Changes to a minibinder against an Activator of Hsp90 ATPase homologue 1/2-like domain

An arginine on a beta strand is the most distinctive residue of this site, with a long side chain that offers both a positive charge and a surface to lie against. Around it are small hydrophobic residues and loops carrying acidic ones. The target is an Activator of Hsp90 ATPase homologue 1/2-like C-terminal domain-containing protein, possibly just one domain of it, and the binder is a 70-residue minibinder. All structures and all gains or losses in binding here are computed, and none has been checked by experiment.

Target sequence: MTTRKPQFVYVTYIQTTPEKVWAALQDPELTRQYWGMHKNVSDWKAGSRWAHQDYETNEVRVTGQVLESEPPKKLVLSWGSPEGRPGAEPPSKVTFLLEPFMGAVRLTVLHDELVEGGETMKGISQGWPAILSSLKSLLETGQPLVMTTKRWGR

Starting binder: MKKGVFKNPDLDITLEVSEDGEMYFVIVKNPNGEKRKFLIENAKREGDRLSFKFKYEDYVLDVVVDLSKQ

The two are predicted to dock like this:
Amino acid sequence: MTTRKPQFVYVTYIQTTPEKVWAALQDPELTRQYWGMHKNVSDWKAGSRWAHQDYETNEVRVTGQVLESEPPKKLVLSWGSPEGRPGAEPPSKVTFLLEPFMGAVRLTVLHDELVEGGETMKGISQGWPAILSSLKSLLETGQPLVMTTKRWGR
Amino acid sequence: MKKGVFKNPDLDITLEVSEDGEMYFVIVKNPNGEKRKFLIENAKREGDRLSFKFKYEDYVLDVVVDLSKQ
Repeated sequence: MTTRKPQFVYVTYIQTTPEKVWAALQDPELTRQYWGMHKNVSDWKAGSRWAHQDYETNEVRVTGQVLESEPPKKLVLSWGSPEGRPGAEPPSKVTFLLEPFMGAVRLTVLHDELVEGGETMKGISQGWPAILSSLKSLLETGQPLVMTTKRWGR
Repeated sequence: MKKGVFKNPDLDITLEVSEDGEMYFVIVKNPNGEKRKFLIENAKREGDRLSFKFKYEDYVLDVVVDLSKQ
């Protein structure tokens, strides 16, 4: 039996450099603003673990493995539940692709290996557009969207 | 990697080590059964002895774990 898992794709153009987008994915002073008071922790080397966690308390919301890391072009992460609970969804996969494009950066976020109708799919379908729109605003103007400066989706 | 249930009279906590051995997590189970997981960013390891400070709500805990016991 052949099945295709659902995927989510978001593409946006940001007036910035690939290096600045790359840094913003990892810099806690930026992620707290556009990513709802959360931060990402890893050494960002392929094979290492990573965690997405509350900026203040370090409570882990997502964890996984760095599958590929090619700064400032491409970052691929597995995306899973921190507890490994019985009945939890299998890990999904997110790819950040940063491409120079006519003096700007084309940022592609591909989230695949999702479960149809699953909790991850529901969450990221709302979350990625808000987070990535706020990232664009922050990098272009110095200001995030207000709605992403507080904890969201808890 | 070595794992264990560490119980504190005031908190129900468990230490978990990631598969690559590089991350240490504390899992707190509250009285209603919900579990919350925290990354410990400043743990010290001396052989089989792991120590760290963990802040949770109004608690500040100095935690010492003997990793050889699991």

At the start, the binder's fourth strand pairs with the target, backbone to backbone, from K37 to target V60 and from L39 to target N58. A binder loop carrying D20 and M23 meets the arginine, target R49. Each trial changes the parent, meaning the best design so far. Residues belong to the binder unless marked as the target's.

Trial 1 is R36A, and the thing to know is that it greatly weakens the predicted interaction. On the fourth strand, R36 lies against target E59 and forms a salt bridge with it. Alanine has neither the reach nor the charge for this, which may be why the variant cannot be placed reliably on the target.

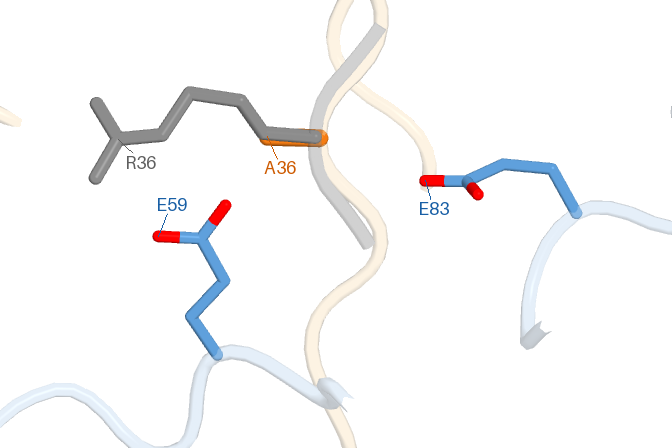
R36A near target E59 and E83, with the variant overlaid on the parent's pose, the old side chain in gray, the new one in orange and target residues in blue. Here and below, any dashes link polar atoms that lie close in one sampled model; the text follows the consensus of the predictions, so the two can differ.

In trial 2, swapping in D20N is predicted to leave a far weaker binder. The loop residue D20 hydrogen-bonds to the backbone of target R49, and with asparagine no dependable binding mode emerges. The side chains are similar in size, so the charged carboxylate probably matters.

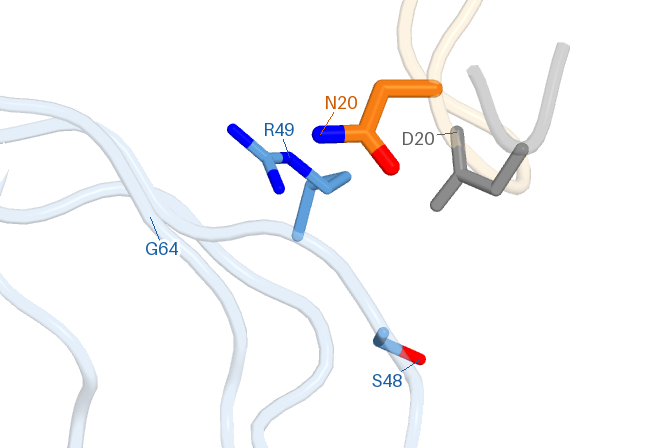
D20N overlaid on the parent's pose, with target S48, R49 and G64.

Relative to the parent, L39I in trial 3 makes a poorer predicted binder. Besides pairing its backbone with the target, L39 rests against target V41 and Q53. Isoleucine branches closer to the backbone and might crowd the pairing, but the variant's placement is too uncertain to show this.

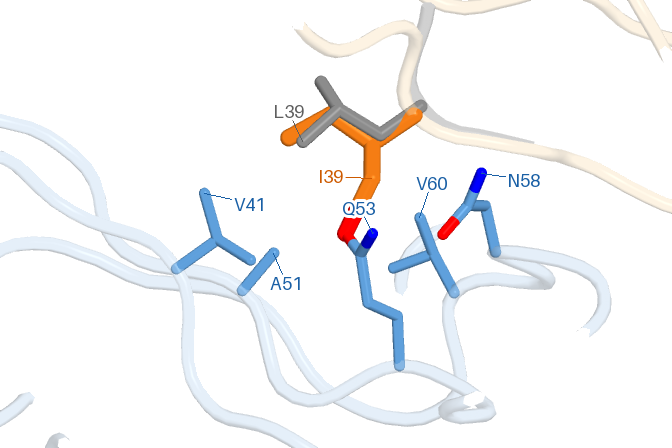
L39I with target V41, A51, Q53, N58 and V60.

The main point about L39G, in trial 4, is that it greatly strengthens the predicted interaction. Glycine gives up the contacts with target V41 and Q53 but keeps the backbone bond to target N58. Elsewhere, E16 gains a salt bridge to target R49, and S18 and F25 settle against the same arginine. M23 leaves target W50, and the hydrogen bonds from K37 to target P82 and from E41 to target N58 disappear. Removing bulk seems to let the binder seat itself better around target R49. This design becomes the parent.

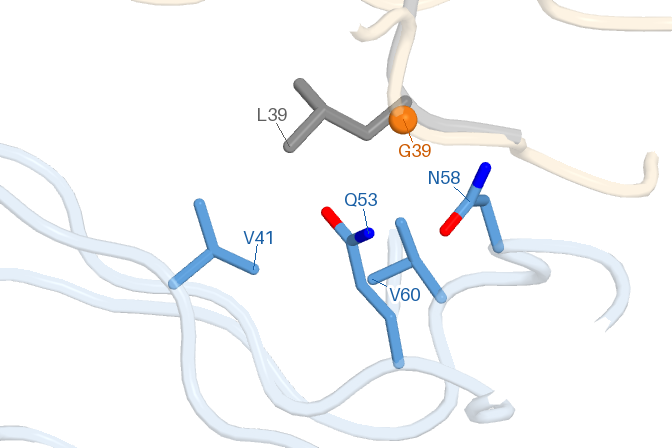
L39G with target V41, Q53, N58 and V60.

Trial 5 swaps D20N into this new parent, and the result is expected to bind more weakly. Asparagine removes a negative charge near target D43, but it only leans on target R49 instead of bonding to its backbone. E16 and S18 also lose hold of that arginine. These losses apparently outweigh any relief from repulsion.

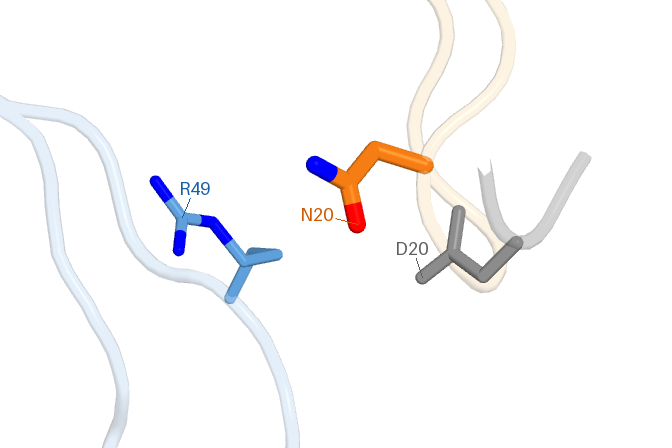
D20N beside target R49, with the parent overlaid on the variant's pose.

Compared with the parent, G39A in trial 6 gives a roughly equivalent predicted binder. Alanine keeps the backbone bond to target N58 and adds no contact, suggesting that a methyl group fits here but earns nothing. The parent keeps glycine.

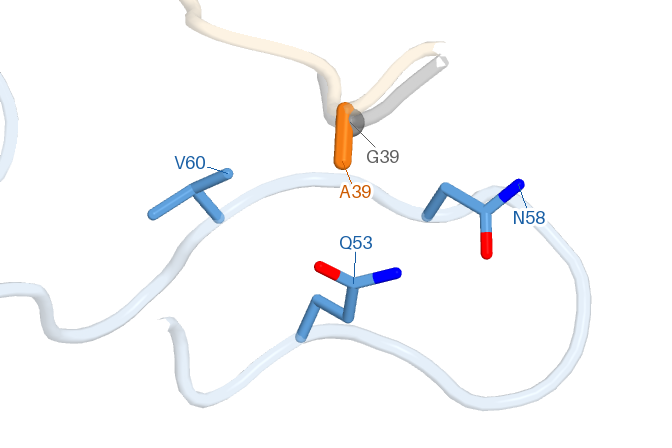
G39A with target Q53, N58 and V60.

Trial 7 is K35Q, which leaves the modelled interaction about where it was. K35, on the fourth strand, only grazes target G84, and glutamine brushes target R85 just as lightly. The position appears peripheral, and the change is not kept.

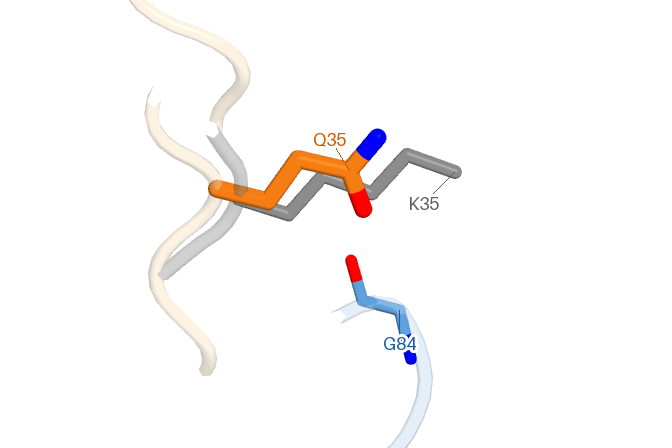
K35Q with target G84.

Swapping in E22K in trial 8 yields a stronger predicted binder. E22, in the same loop as D20, has no consistent partner on the target, whereas lysine forms a salt bridge with target D43 and a hydrogen bond to target S48. A long, positive side chain plausibly suits an otherwise acidic loop that faces an aspartate. The parent now carries L39G and E22K.

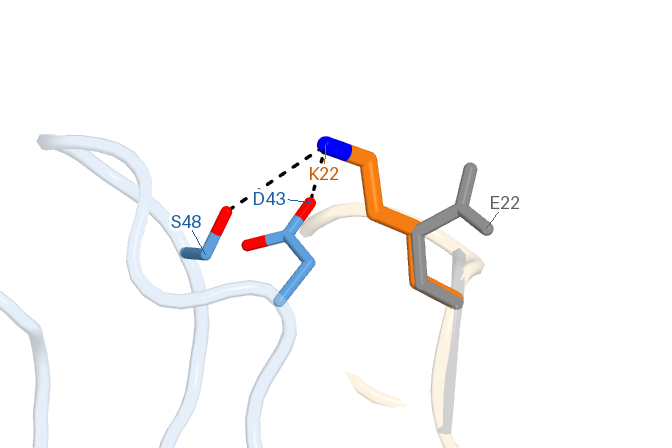
E22K with target D43 and S48.

Relative to this parent, K37M in trial 9 makes a far poorer predicted binder. Methionine preserves the backbone bond and packing with target V60, but loses lysine's salt bridge to target E83 and its contact with target P82. Further off, S18 and D20 lose their contacts with target R49, and K22 its bridge to target D43. New contacts from G39 to target Q53 and from E41 to target V41 do not compensate. Lysine's charge seems valuable even with the positive target R49 nearby.

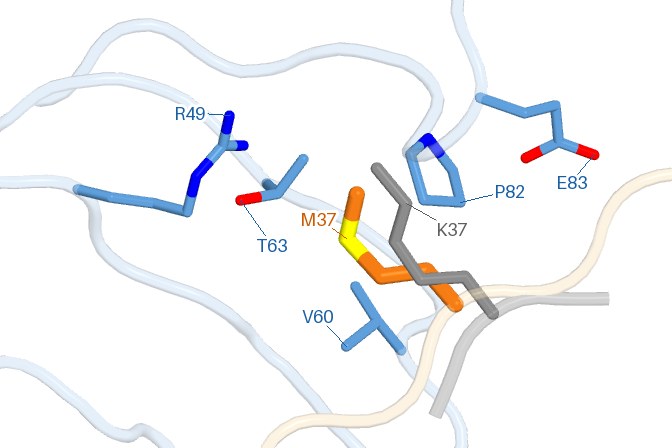
K37M with target R49, V60, T63, P82 and E83.

The thing to know about F25D, in trial 10, is that it sharply weakens the computed interaction. From the third strand, F25 covers target R49, A51 and V60. Aspartate makes a salt bridge with the arginine, but E16, S18 and D20 lose their links to it. A charge pair is apparently a poor exchange for a ring over this largely nonpolar patch.

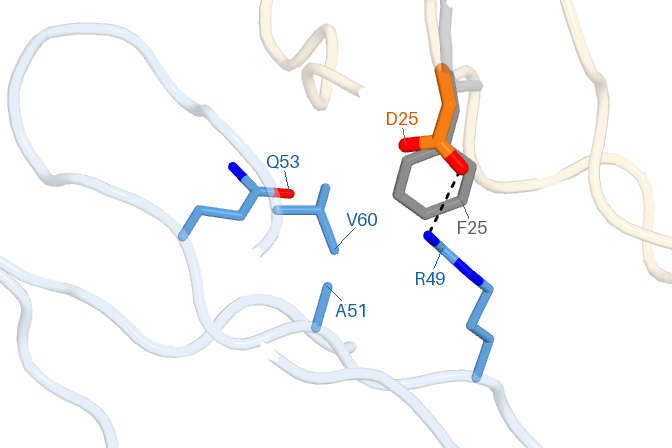
F25D with target R49, A51, Q53 and V60.

In trial 11, putting in S18Y leaves a weaker predicted binder. The small loop serine sits against target R49, while tyrosine hydrogen-bonds to target E83 instead. E16 loses its bridge to target R49, and D20 trades its bond to that residue's backbone for packing and a salt bridge. The larger side chain probably disturbs the fit around the arginine.

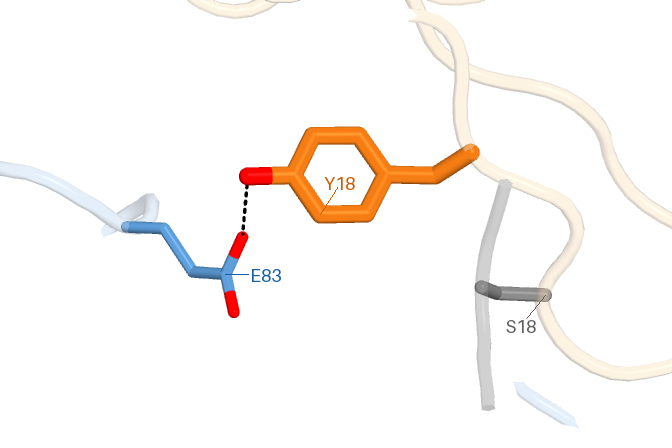
S18Y beside target E83, with the parent overlaid on the variant's pose.

Against the parent, F25A in trial 12 gives a poorer predicted binder. Alanine makes no lasting contact in place of the ring's packing on target R49, A51 and V60, and the binder sits differently on the target. This suggests that the ring helps set its orientation.

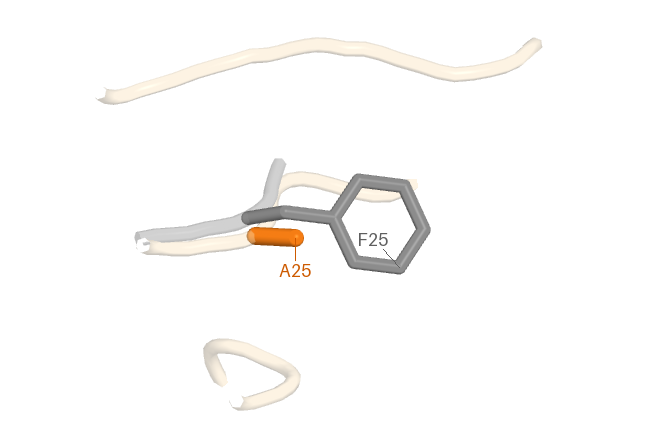
F25A with the parent overlaid on the variant's pose and no target residue near enough to draw.

Trial 13 is G39L, a reversal that weakens the predicted interaction. Leucine keeps the backbone bond and again reaches target V41 and Q53, and E41 regains its hydrogen bond to target N58, but F25 comes off target A51. As the earlier changes at this position suggest, bulk here may cost a better fit elsewhere.

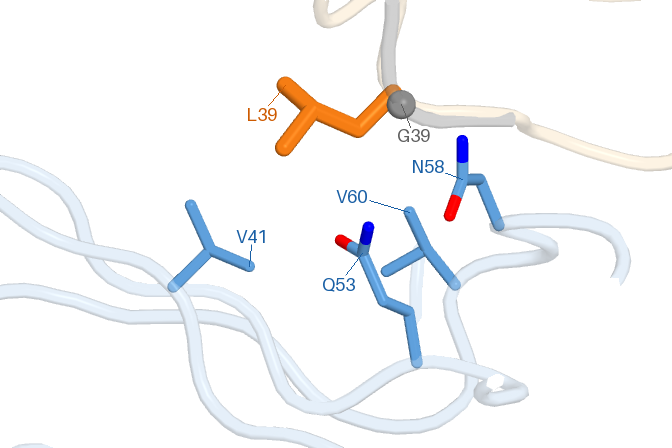
G39L with target V41, Q53, N58 and V60.

Swapping in M23I in trial 14 is expected to leave a much weaker binder. M23 spans target V41 and R49 from its loop. Isoleucine touches only the arginine, and E16 loses its salt bridge there. Both side chains are hydrophobic, so methionine's length and flexibility are the likely difference.

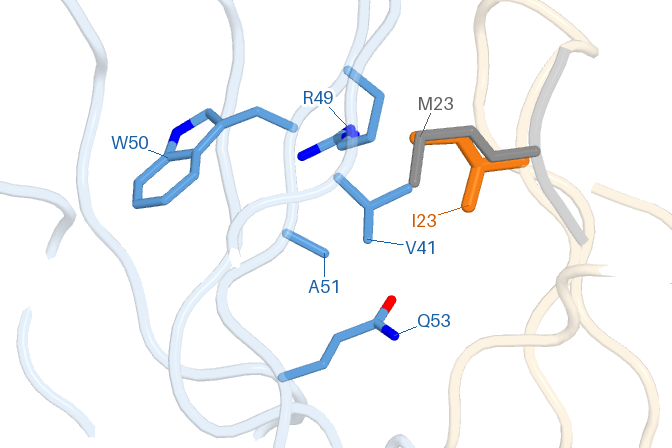
M23I with target V41, R49, W50, A51 and Q53.

Relative to the parent, E16N in trial 15 makes a poorer predicted binder. On the second strand, E16 pairs with target R49 while lying near the like-charged target E83. The shorter, neutral asparagine engages neither, so the salt bridge seems worth more than the repulsion costs.

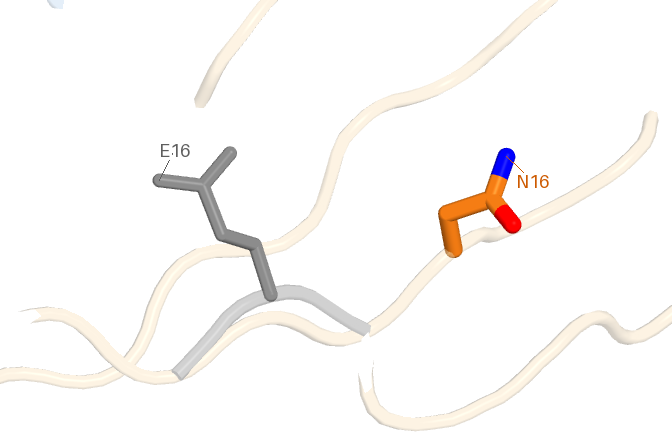
E16N with the parent overlaid on the variant's pose and no target residue within drawing range.

The main point about D20L, in trial 16, is that it greatly weakens the modelled interaction. In the parent, D20 touches target S48 and bonds to the backbone of target R49. Leucine's side chain cannot hydrogen-bond and simply rests on the arginine, which E16 and S18 release, although F38 picks up target T57. As with asparagine, losing the aspartate appears to unsettle its neighbours.

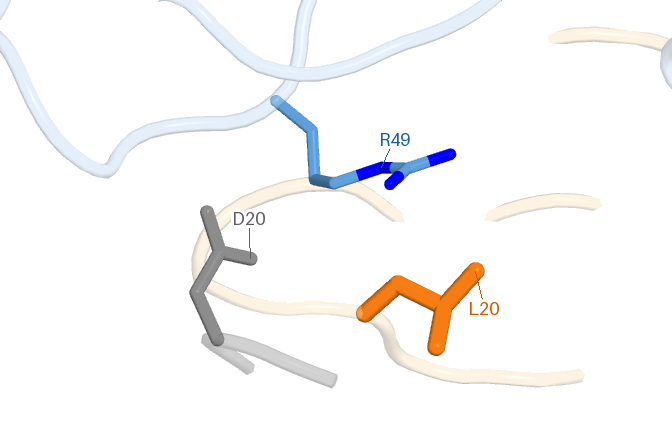
D20L beside target R49, with the parent overlaid on the variant's pose.

In trial 17, swapping in M23Y gives a far weaker predicted binder. Tyrosine still touches target V41, adds target S42 and hydrogen-bonds to the backbone of target D43, but it abandons target R49. E16 loses its bridge to target R49, K22 its bond to target S48, and F25 its contact with target A51. The rigid ring probably cannot fit where methionine does.

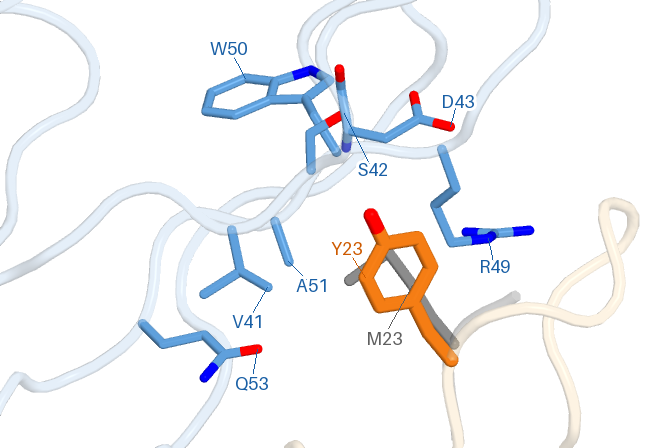
M23Y with target V41, S42, D43, R49 and neighbouring residues.

Compared with the parent, F25L in trial 18 makes a much poorer predicted binder. Leucine replaces the ring lying on target R49, A51 and V60, and no trustworthy pose results. Hydrophobicity alone seems insufficient, perhaps because a flat aromatic face lies especially well against arginine. The contacts do not explain why leucine fares worse than alanine.

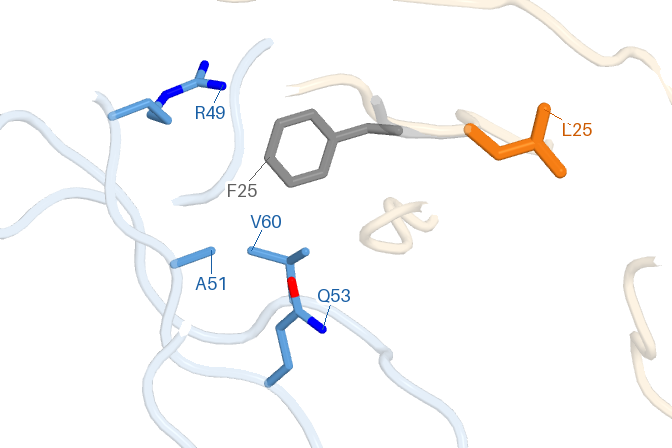
F25L overlaid on the parent's pose, with target R49, A51, Q53 and V60.

The best design overall comes from trial 8. It carries L39G and E22K and is predicted to bind far better than the start.

Final binder: MKKGVFKNPDLDITLEVSEDGKMYFVIVKNPNGEKRKFGIENAKREGDRLSFKFKYEDYVLDVVVDLSKQ

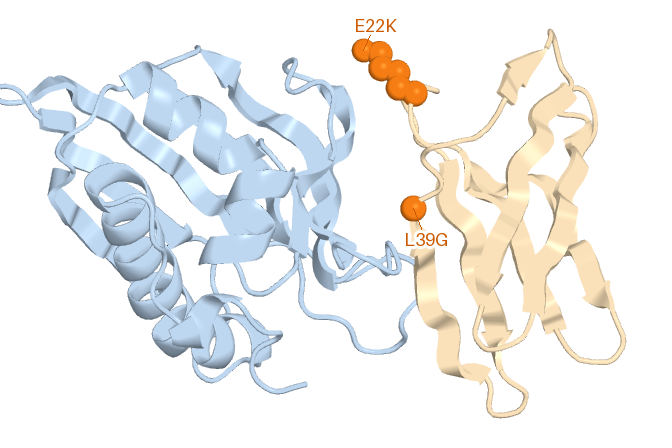
The whole final complex, with the target in pale blue, the binder in pale orange and the side chains that differ from the start as orange spheres.

The predictions favor a binder that surrounds target R49. That means glutamate at 16 to pair with its charge, a small serine at 18, and aspartate at 20 to bond to its backbone. It also means a flexible methionine at 23 that reaches on to target V41, and phenylalanine at 25 that also covers target A51 and V60. Along the fourth strand, they favor backbone pairing with target N58 and V60, with glycine or alanine at 39. Positive side chains suit the target's acidic loops, with K22 at target D43, R36 at target E59 and K37 at target E83, while position 35 takes lysine or glutamine about equally well.

The predictions argue against leucine or isoleucine at 39, a large ring at 18 or 23, isoleucine at 23, losing the ring at 25, and removing the charge at 16, 20, 36 or 37. They also disfavor gaining a local contact at the expense of the fit around target R49.